The target is a competence protein from Planococcaceae, possibly a single domain of it.

Target sequence: MELDKHLVLWSLDKRSIYAVAGWYIKPFRSIILTSDGPIYSELKPSEVMQLFCVLHGASYKGREEATRILSNFRFNKKVPVMIASPDVAAFPTCSPSHLDCVWIFNQPMSFVEISETRTLIVFGDGQKLEVSVSVSLLEKQCSRMYSVIGYQMKQK

Starting minibinder sequence: MKYKLEDILKFLGSSPQLASINSMGPEYTTVESRAKWWKEQYSEEELREIAEDYKDNFEEWLEKQ

This is the structural model for those sequences.
């Protein structure tokens, strides 16, 4: 059934999503970085991720379970999720329950080390986002995300 | 159980990710100054809601204090 893909593609055709993070300038609780610049939301970051996931046909938690199962339990914590196969996936930079968690999407990007614990992400259009994790962690999570995309494509 | 507001403010002020993203300004360079920023922006009730949203993270942070 392709109903979810229709709704998802229609909602995503207008812009690419780069990241979802906390943004606590009232009344907002999150920032969504996009190809057209930032969008600010009153939803907290986990609620934004849940909304994206539900709009594509399943909960965030269900997608975490799918990742764990499809990876044959190689990925269990901080797992990447497939949001809209094969076009939209994301990984968290730390535990999704953590105040510092940033979700990074499958867009063209490069990583520039600021320090052992801080990285500047540079997206394909030159937009930038600093994250409080190492380049090594980002490279690992990015590799895991593309593995998840591959697993989901095999299931079709 | 009620957590001390001082601990909530210190927890929020200690976030390296939010300090970067919120662009609080050049004077908010310490945990203490960022905690003041949070106190100025939010009511006690709102601060407790934010801490509850991240309860496991906050409790783990408290154990390290």
């Amino acid at each position: 059934m392709e109903l979810d893909k229709h709704l998802v593609l229609w909602s995503l055709d207008k812009r690419s999503i780069y990241a979802v993070a906390g943004w606590y300038i009232k009344p907002f609780r999150s920032i969504i970085l996009t190809s057209d610049g930032p969008i600010y939301s009153e939803l907290k970051p986990s609620e934004v991720m849940q909304l994206f996931c539900v709009l594509h046909g399943a909960s965030y938690k269900g997608r975490e379970e799918a990742t764990r199962i499809l990876s044959n339990f190689r990925f269990n914590k901080k797992v990447p999720v497939m949001i809209a196969s094969p076009d939209v996936a994301a990984f968290p930079t730390c535990s999704p329950s953590h105040l510092d968690c940033v979700w990074i999407f499958n867009q063209p990007m490069s990583f520039v080390e600021i320090s052992e614990t801080r990285t500047l992400i540079v997206f394909g259009d030159g937009q930038k986002l600093e994250v409080s994790v190492s380049v090594s962690l980002l490279e690992k999570q990015c590799s895991r995300m593309y593995s998840v995309i591959g697993y989901q494509m095999k299931q079709k | 159980m009620k957590y001390k507001l001082e601990d909530i403010l210190k927890f929020l002020g200690s976030s390296p990710q939010l300090a970067s993203i919120n662009s609080m300004g050049p004077e908010y360079t310490t945990v203490e100054s960022r905690a003041k920023w949070w106190k100025e922006q939010y009511s006690e009730e709102e601060l407790r809601e934010i801490a509850e949203d991240y309860k496991d993270n906050f409790e783990e942070w408290l154990e390290k204090q």

Every complex described here was modeled, so the binding outcomes are predictions rather than measurements.

The first step applied L18F+S20K+Y42F to the starting binder, and predicted binding became much weaker. Binder L18, in helix 2, had packed against target G22, Y24 and L99, and the phenylalanine lost touch with G22. Binder K20 formed a salt bridge with target E130 but brought its positive charge close to target R118. In the loop between helices 3 and 4, Y42F removed a hydroxyl and the hydrogen bond to the backbone of target Y24. Any of these could have contributed, and the starting design remained the parent, the best design so far and the basis for the next swaps.

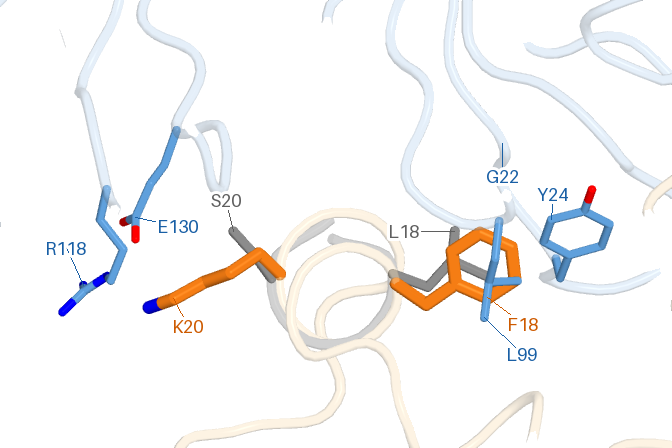
L18F and S20K near target G22, Y24, L99, R118 and E130, with old side chains in gray, new ones in orange and target residues in blue. In every panel, a dashed line is a polar contact in that particular model; the discussion ignores those that don't recur across predictions.

I21F+Q41I+Y54F gave weaker predicted binding. In helix 2, binder F21 reached beyond target W23 to A21 and L129, while position 41 in helix 3 only grazed target K26 with either side chain. In helix 4, binder F54 still lay against target H98 and L99 but could not make the tyrosine's hydrogen bond to target Y24. The extra nonpolar contact was not enough to make the set an improvement, and it was dropped.

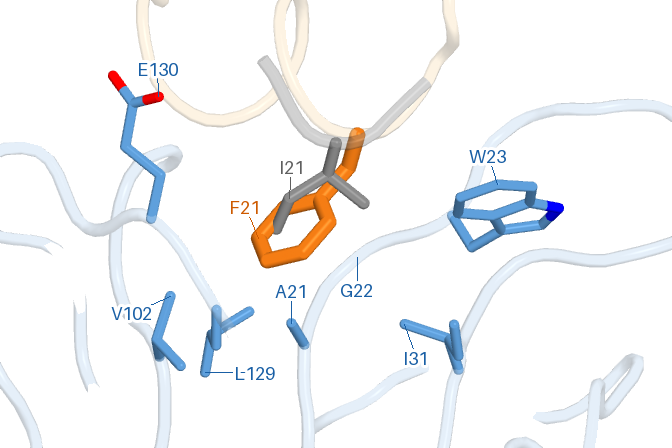
I21F among target A21, W23, I31 and L129.

With L12E+Y42F+N57D, predicted binding was far weaker. The variant could not be placed reliably on the target, so only the original contacts offered clues. Binder L12 in helix 1 had packed on target L99, and binder N57 in helix 4 had hydrogen-bonded to that leucine's backbone. Two new carboxylates around a hydrophobic residue may have been poorly tolerated, though the hydroxyl of binder Y42 had gone as well.

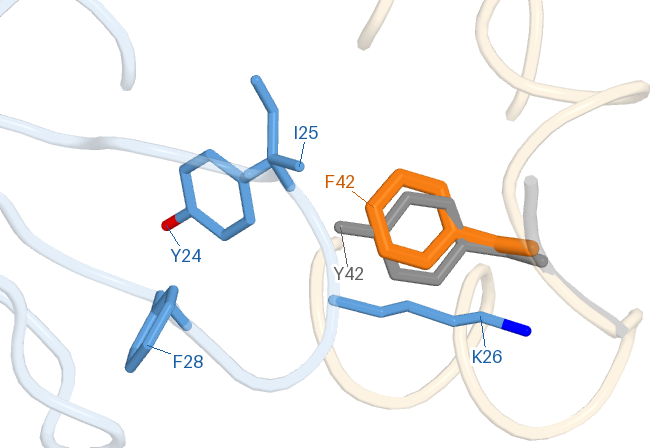
Y42F beside target Y24, I25, K26 and F28.

The next step, S20W+E49K+Y54H, weakened predicted binding. Binder W20 packed against target R118 and E130, where the serine had made little contact. Reversing the charge at binder position 49, in helix 4, broke a salt bridge with target R29. Binder H54 stayed on target L99 but hydrogen-bonded to the backbone of target S97 instead of to Y24. The lost charge pair was one plausible cost, and the parent was kept.

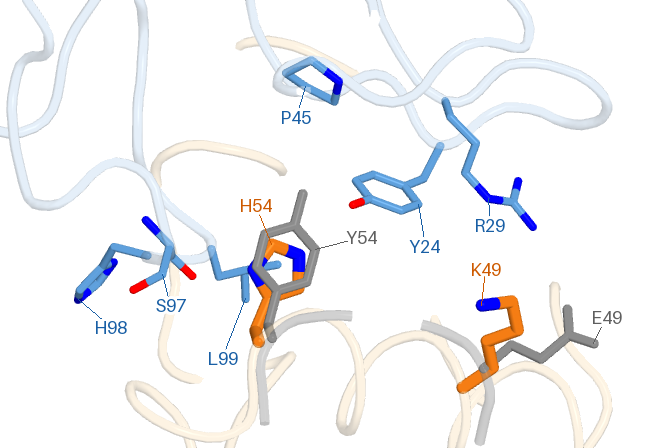
Y54H and E49K with target Y24, R29, S97, H98 and L99.

Q17R+I21N also left predicted binding weaker than the parent's. Binder Q17, early in helix 2, had nestled against target D100, V102 and V131 while hydrogen-bonding to the backbone of target E130 and S132. The longer arginine found no stable partner, despite the acidic residues nearby. Binder N21 likewise lost the isoleucine's contact with target W23, as might be expected when a small polar group replaces a hydrocarbon beside an aromatic ring.

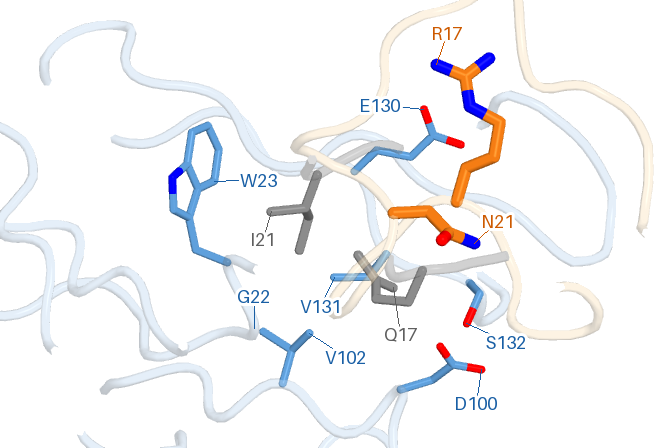
Q17R and I21N near target W23, D100, V102, E130, V131 and S132.

P16G+E46S+N57E made predicted binding much weaker. Binder S46, in helix 4, could not maintain the glutamate's salt bridge with target K26. Binder E57 kept a hydrogen bond to the backbone of target L99 and added one to target H98, while position 16 remained at the margin of the interface. The missing salt bridge may have mattered, as may the flexibility of glycine in the loop before helix 2, but the swaps were not tested separately.

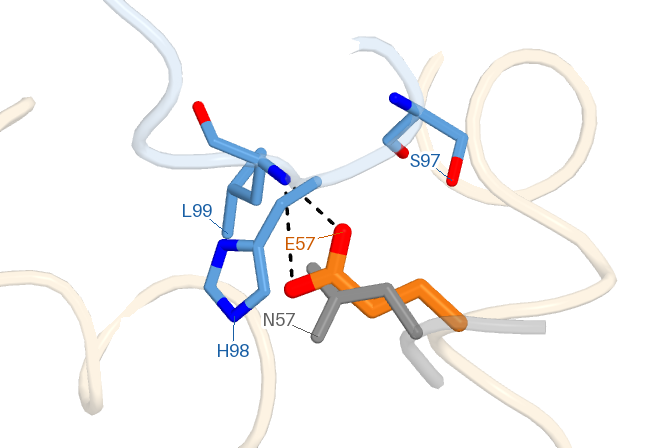
N57E next to target S97, H98 and L99.

P16K+N22V+Y42E left predicted binding essentially unchanged. Binder N22 and Y42 had both hydrogen-bonded to the backbone of target Y24, and both bonds disappeared. Instead, binder V22 packed on target W23 and I25, and binder E42 also touched I25, while binder K16 merely brushed target S132. The new packing may have offset the losses, and those hydrogen bonds were evidently dispensable in this combination. With no gain, the parent stayed.

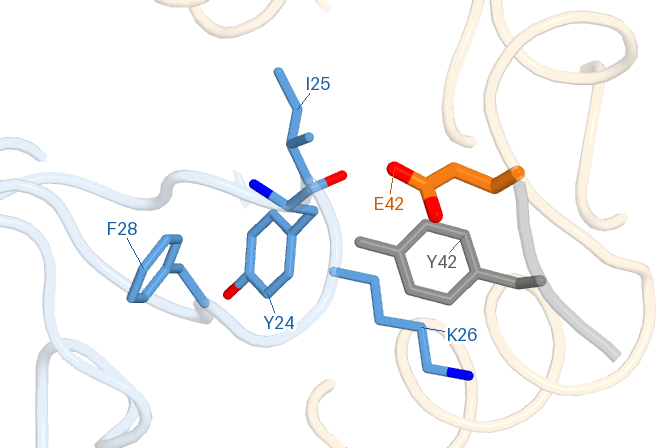
Y42E alongside target Y24, I25, K26 and F28.

After I21Y+Y42M, predicted binding was weaker. Binder Y21 gave up the isoleucine's packing on target W23 and only skimmed target E130. Binder M42 still rested on target Y24 and K26 but lacked the tyrosine's hydrogen bond. Unlike the preceding step, this one offered no new packing in return, which may explain the difference.

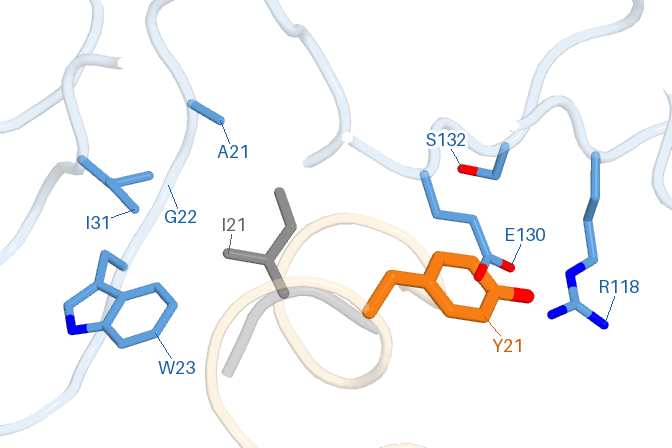
I21Y with target A21, W23, R118 and E130.

Y42K+Y54E produced far weaker predicted binding, and modeling yielded no trustworthy arrangement of the complex. In the parent, both binder tyrosines had engaged target Y24, with Y42 also touching target K26 and Y54 covering target L99. A lysine near K26 risked repulsion, and a glutamate was a poor chemical match for L99. Without a reliable structure, both explanations remained tentative.

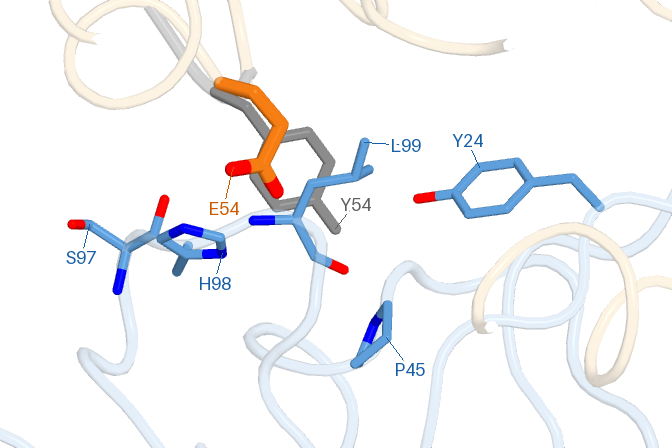
Y54E, laid onto the parent's pose, near target Y24, S97, H98 and L99.

P16L+A19F strengthened predicted binding. Binder L16, like the proline before it, made only glancing contact with target D100 and S132, and position 19 in helix 2 had no consistent target partner before or after. The contacts therefore did not explain the gain. The swaps may have acted on the binder's own conformation around the start of helix 2. This variant became the new parent.

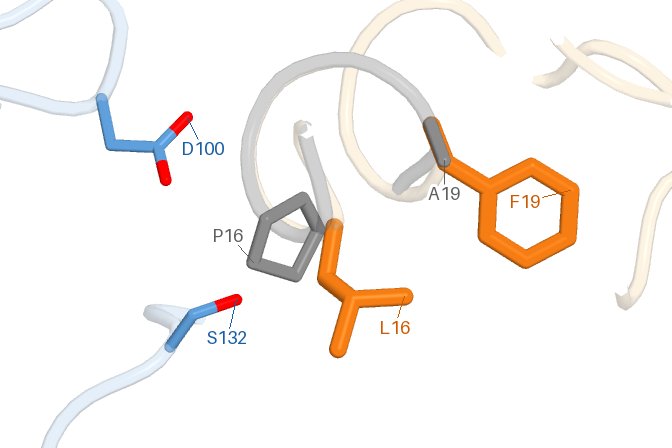
P16L and A19F with target D100 and S132.

On that parent, Q41D+N57T gave much weaker predicted binding. Binder D41 made a hydrogen bond to target K26 through its own backbone. Binder T57 still touched target H98, but its hydrogen bond went to the backbone of target S97 rather than L99. Elsewhere, binder Q17 lost a hydrogen bond to target S132, and binder N22 lost its bond to target Y24. The short, branched threonine may have suited the site less well, although the disturbance extended beyond it.

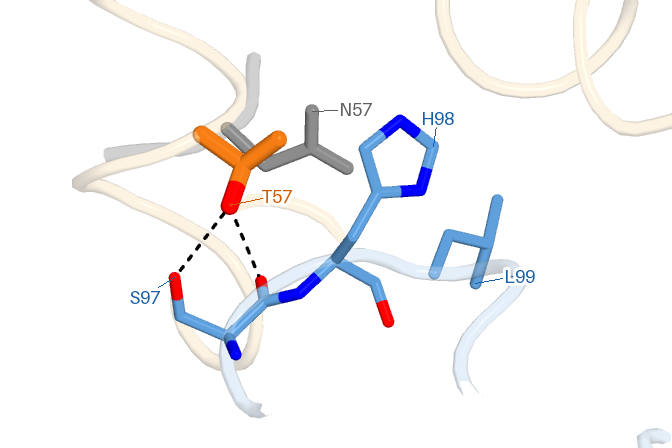
N57T beside target S97, H98 and L99.

Predicted binding with S15A+I50M was far weaker. Binder S15, at the end of helix 1, had hydrogen-bonded to target D100, whereas alanine simply packed on target L99. Binder M50, in helix 4, touched target Y24 as the isoleucine had. Among the side effects, binder Y42 stopped packing on target Y24 and binder D53 lost its salt bridge with target R29. These scattered losses may have added up, and neither swap was kept.

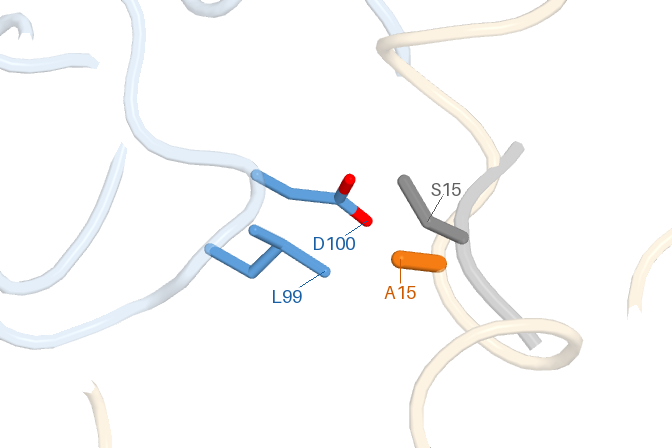
S15A next to target L99 and D100.

L16A+Q17E led to weaker predicted binding. Binder A16 no longer reached the target. Binder E17 filled much the same space as the glutamine but lost the hydrogen bond to the backbone of target E130. A carboxylate cannot donate a hydrogen bond as an amide can, and this one lay against the acidic target D100. That mismatch could account for the decline, but so could the removal of the recently gained leucine.

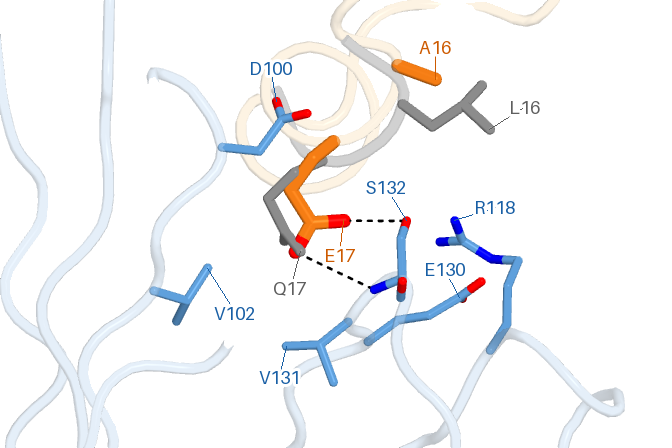
Q17E and L16A with target D100, V102, E130, V131 and S132.

Q17N+Y54N was much weaker in predicted binding. The binder shifted on the target, and the shorter N17 hydrogen-bonded to target G22 and D100 without the glutamine's packing. Binder N54 kept contact with target L99 but lost H98 and Y24. Binder L18 also left target G22, Y24 and L99 for E130. Shrinking side chains on two helices at once may have removed the support that held this leucine on its hydrophobic patch.

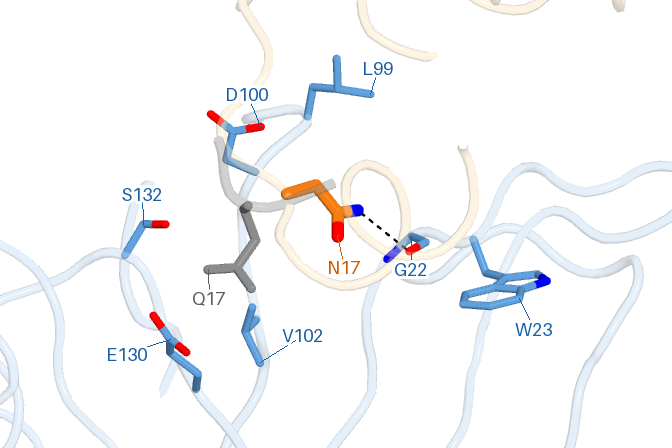
Q17N near target G22, D100, V102, E130 and S132.

S15E+D53E yielded weaker predicted binding. Binder E15 packed on target L99 and D100, but the serine's hydrogen bond to D100 was replaced by an encounter between like charges. In helix 4, binder E53 lost the aspartate's salt bridge with target R29 and scarcely reached target K44. Both changes looked electrostatically unfavorable in this pose, and the parent was retained.

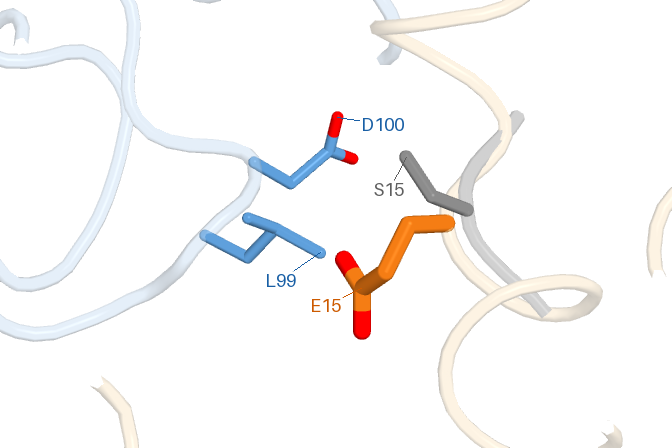
S15E beside target L99 and D100.

With L12R+S15L+L18M, predicted binding became far weaker, and no dependable pose emerged. The swaps put a charge at binder position 12 near target L99, removed the binder hydroxyl that bonded to target D100, and placed a more flexible side chain where binder L18 had met target G22, Y24 and L99. Altering so much around one target loop may have been too disruptive, but no single cause could be identified.

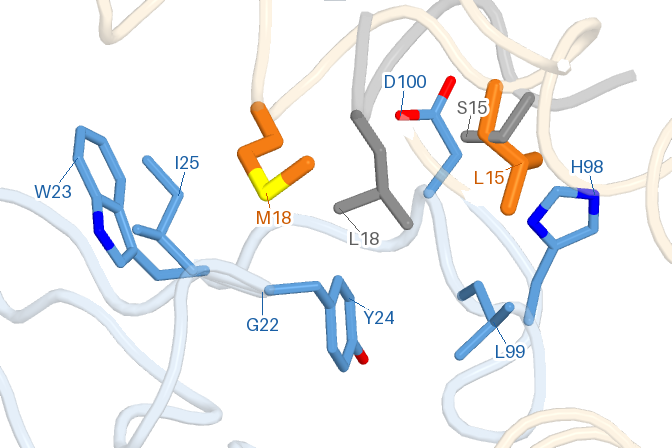
L18M and S15L with target G22, Y24, L99 and D100.

L18F+D53E brought stronger predicted binding. Binder F18 left target G22 and L99 and spread across target W23, Y24 and I25, an aromatic and aliphatic stretch well suited to a phenyl ring. Binder E53 this time preserved both the salt bridge with target R29 and the packing on target K44. Each swap had appeared earlier in a losing set, so their value probably depended on the surrounding residues. The pair was carried forward in a new parent.

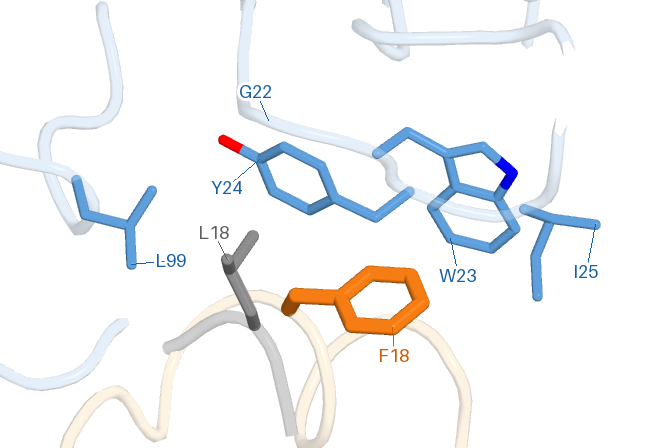
L18F against target G22, W23, Y24, I25 and L99.

S15E+I50L+Y54F then made predicted binding stronger, and the binder settled into a different pose. Binder E15 and F54 both packed on target L99, giving up hydrogen bonds to target D100 and Y24 respectively, while binder L50 lightly touched target Y24 and R29. Binder Q17 withdrew from target V102, and binder F18 now lay among target A21, W23, I31, V102 and L129. Binder F11 regained target L99, and binder L16 reached both L99 and Y24. This hydrophobic repacking may have outweighed the lost bonds, and E15 no longer crowded target D100. The variant became the parent.

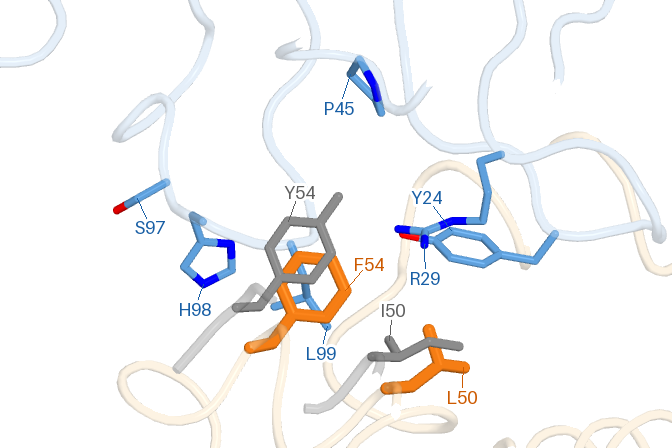
Y54F and I50L near target Y24, R29, H98 and L99.

F18V+E53Q made no appreciable difference to predicted binding. The smaller binder V18 kept its backbone hydrogen bond to target D100 and packed on D100, V102 and V131, losing the ring's other partners. Binder Q53 still touched target K44 but could not form salt bridges with it or with R29. Binder N22, Y42 and L50 gained contacts with target L129, R29 and Y24 respectively, which may have compensated. The parent was left in place.

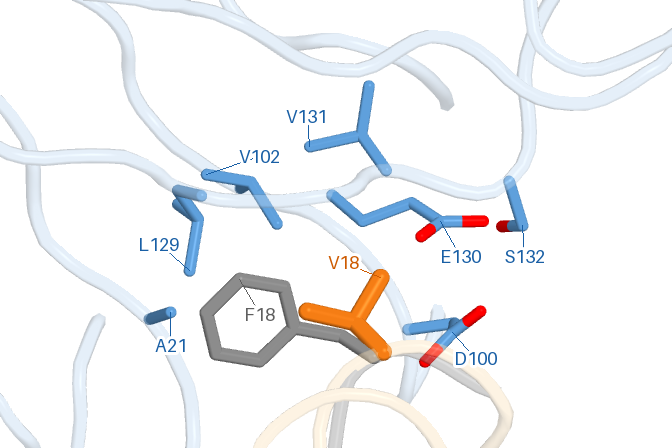
F18V with target A21, D100, V102, L129 and V131.

The best design overall carried S15E+P16L+L18F+A19F+I50L+D53E+Y54F. Its interface was modeled with confidence, and its predicted binding was far stronger than that of the starting binder.

Final minibinder sequence: MKYKLEDILKFLGSELQFFSINSMGPEYTTVESRAKWWKEQYSEEELRELAEEFKDNFEEWLEKQ

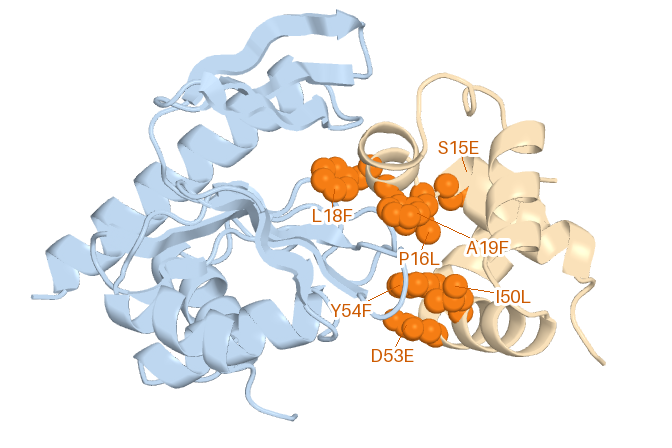
The whole final complex, with the target in pale blue, the binder in pale orange and side chains that differ from the start as orange spheres.

The predictions favored a binder that covered the target's hydrophobic patches. Target L99 was surrounded by binder F11, L16 and F54 and by the side chains of E15 and N57. The target stretch from W23 to I25 was met by binder F19, initially out of contact, with binder L16 and W38 also on Y24. Binder F18 occupied the patch around target I31, V102 and L129, although valine was tolerated there when paired with E53Q.

Around this core, the predictions favored keeping binder Q17 by target D100 and S132, I21 in helix 2, and N57 against the backbone of target L99. Every replacement at these positions belonged to a weaker variant, though none was tested alone. Acidic binder residues at 46 and 53 complemented target K26, R29 and K44, but the charge at 53 was not essential, nor was the hydrogen bond from binder Y42.

The combinations to avoid were those that put a charge at binder position 12, a nonaromatic polar residue at 54, or like charges side by side, and those that removed the acid at 46 or 49. Because S15E, L18F, D53E and Y54F each appeared in both weaker and stronger variants, the predictions favored side chains that fitted together in one pose over any swap chosen in isolation.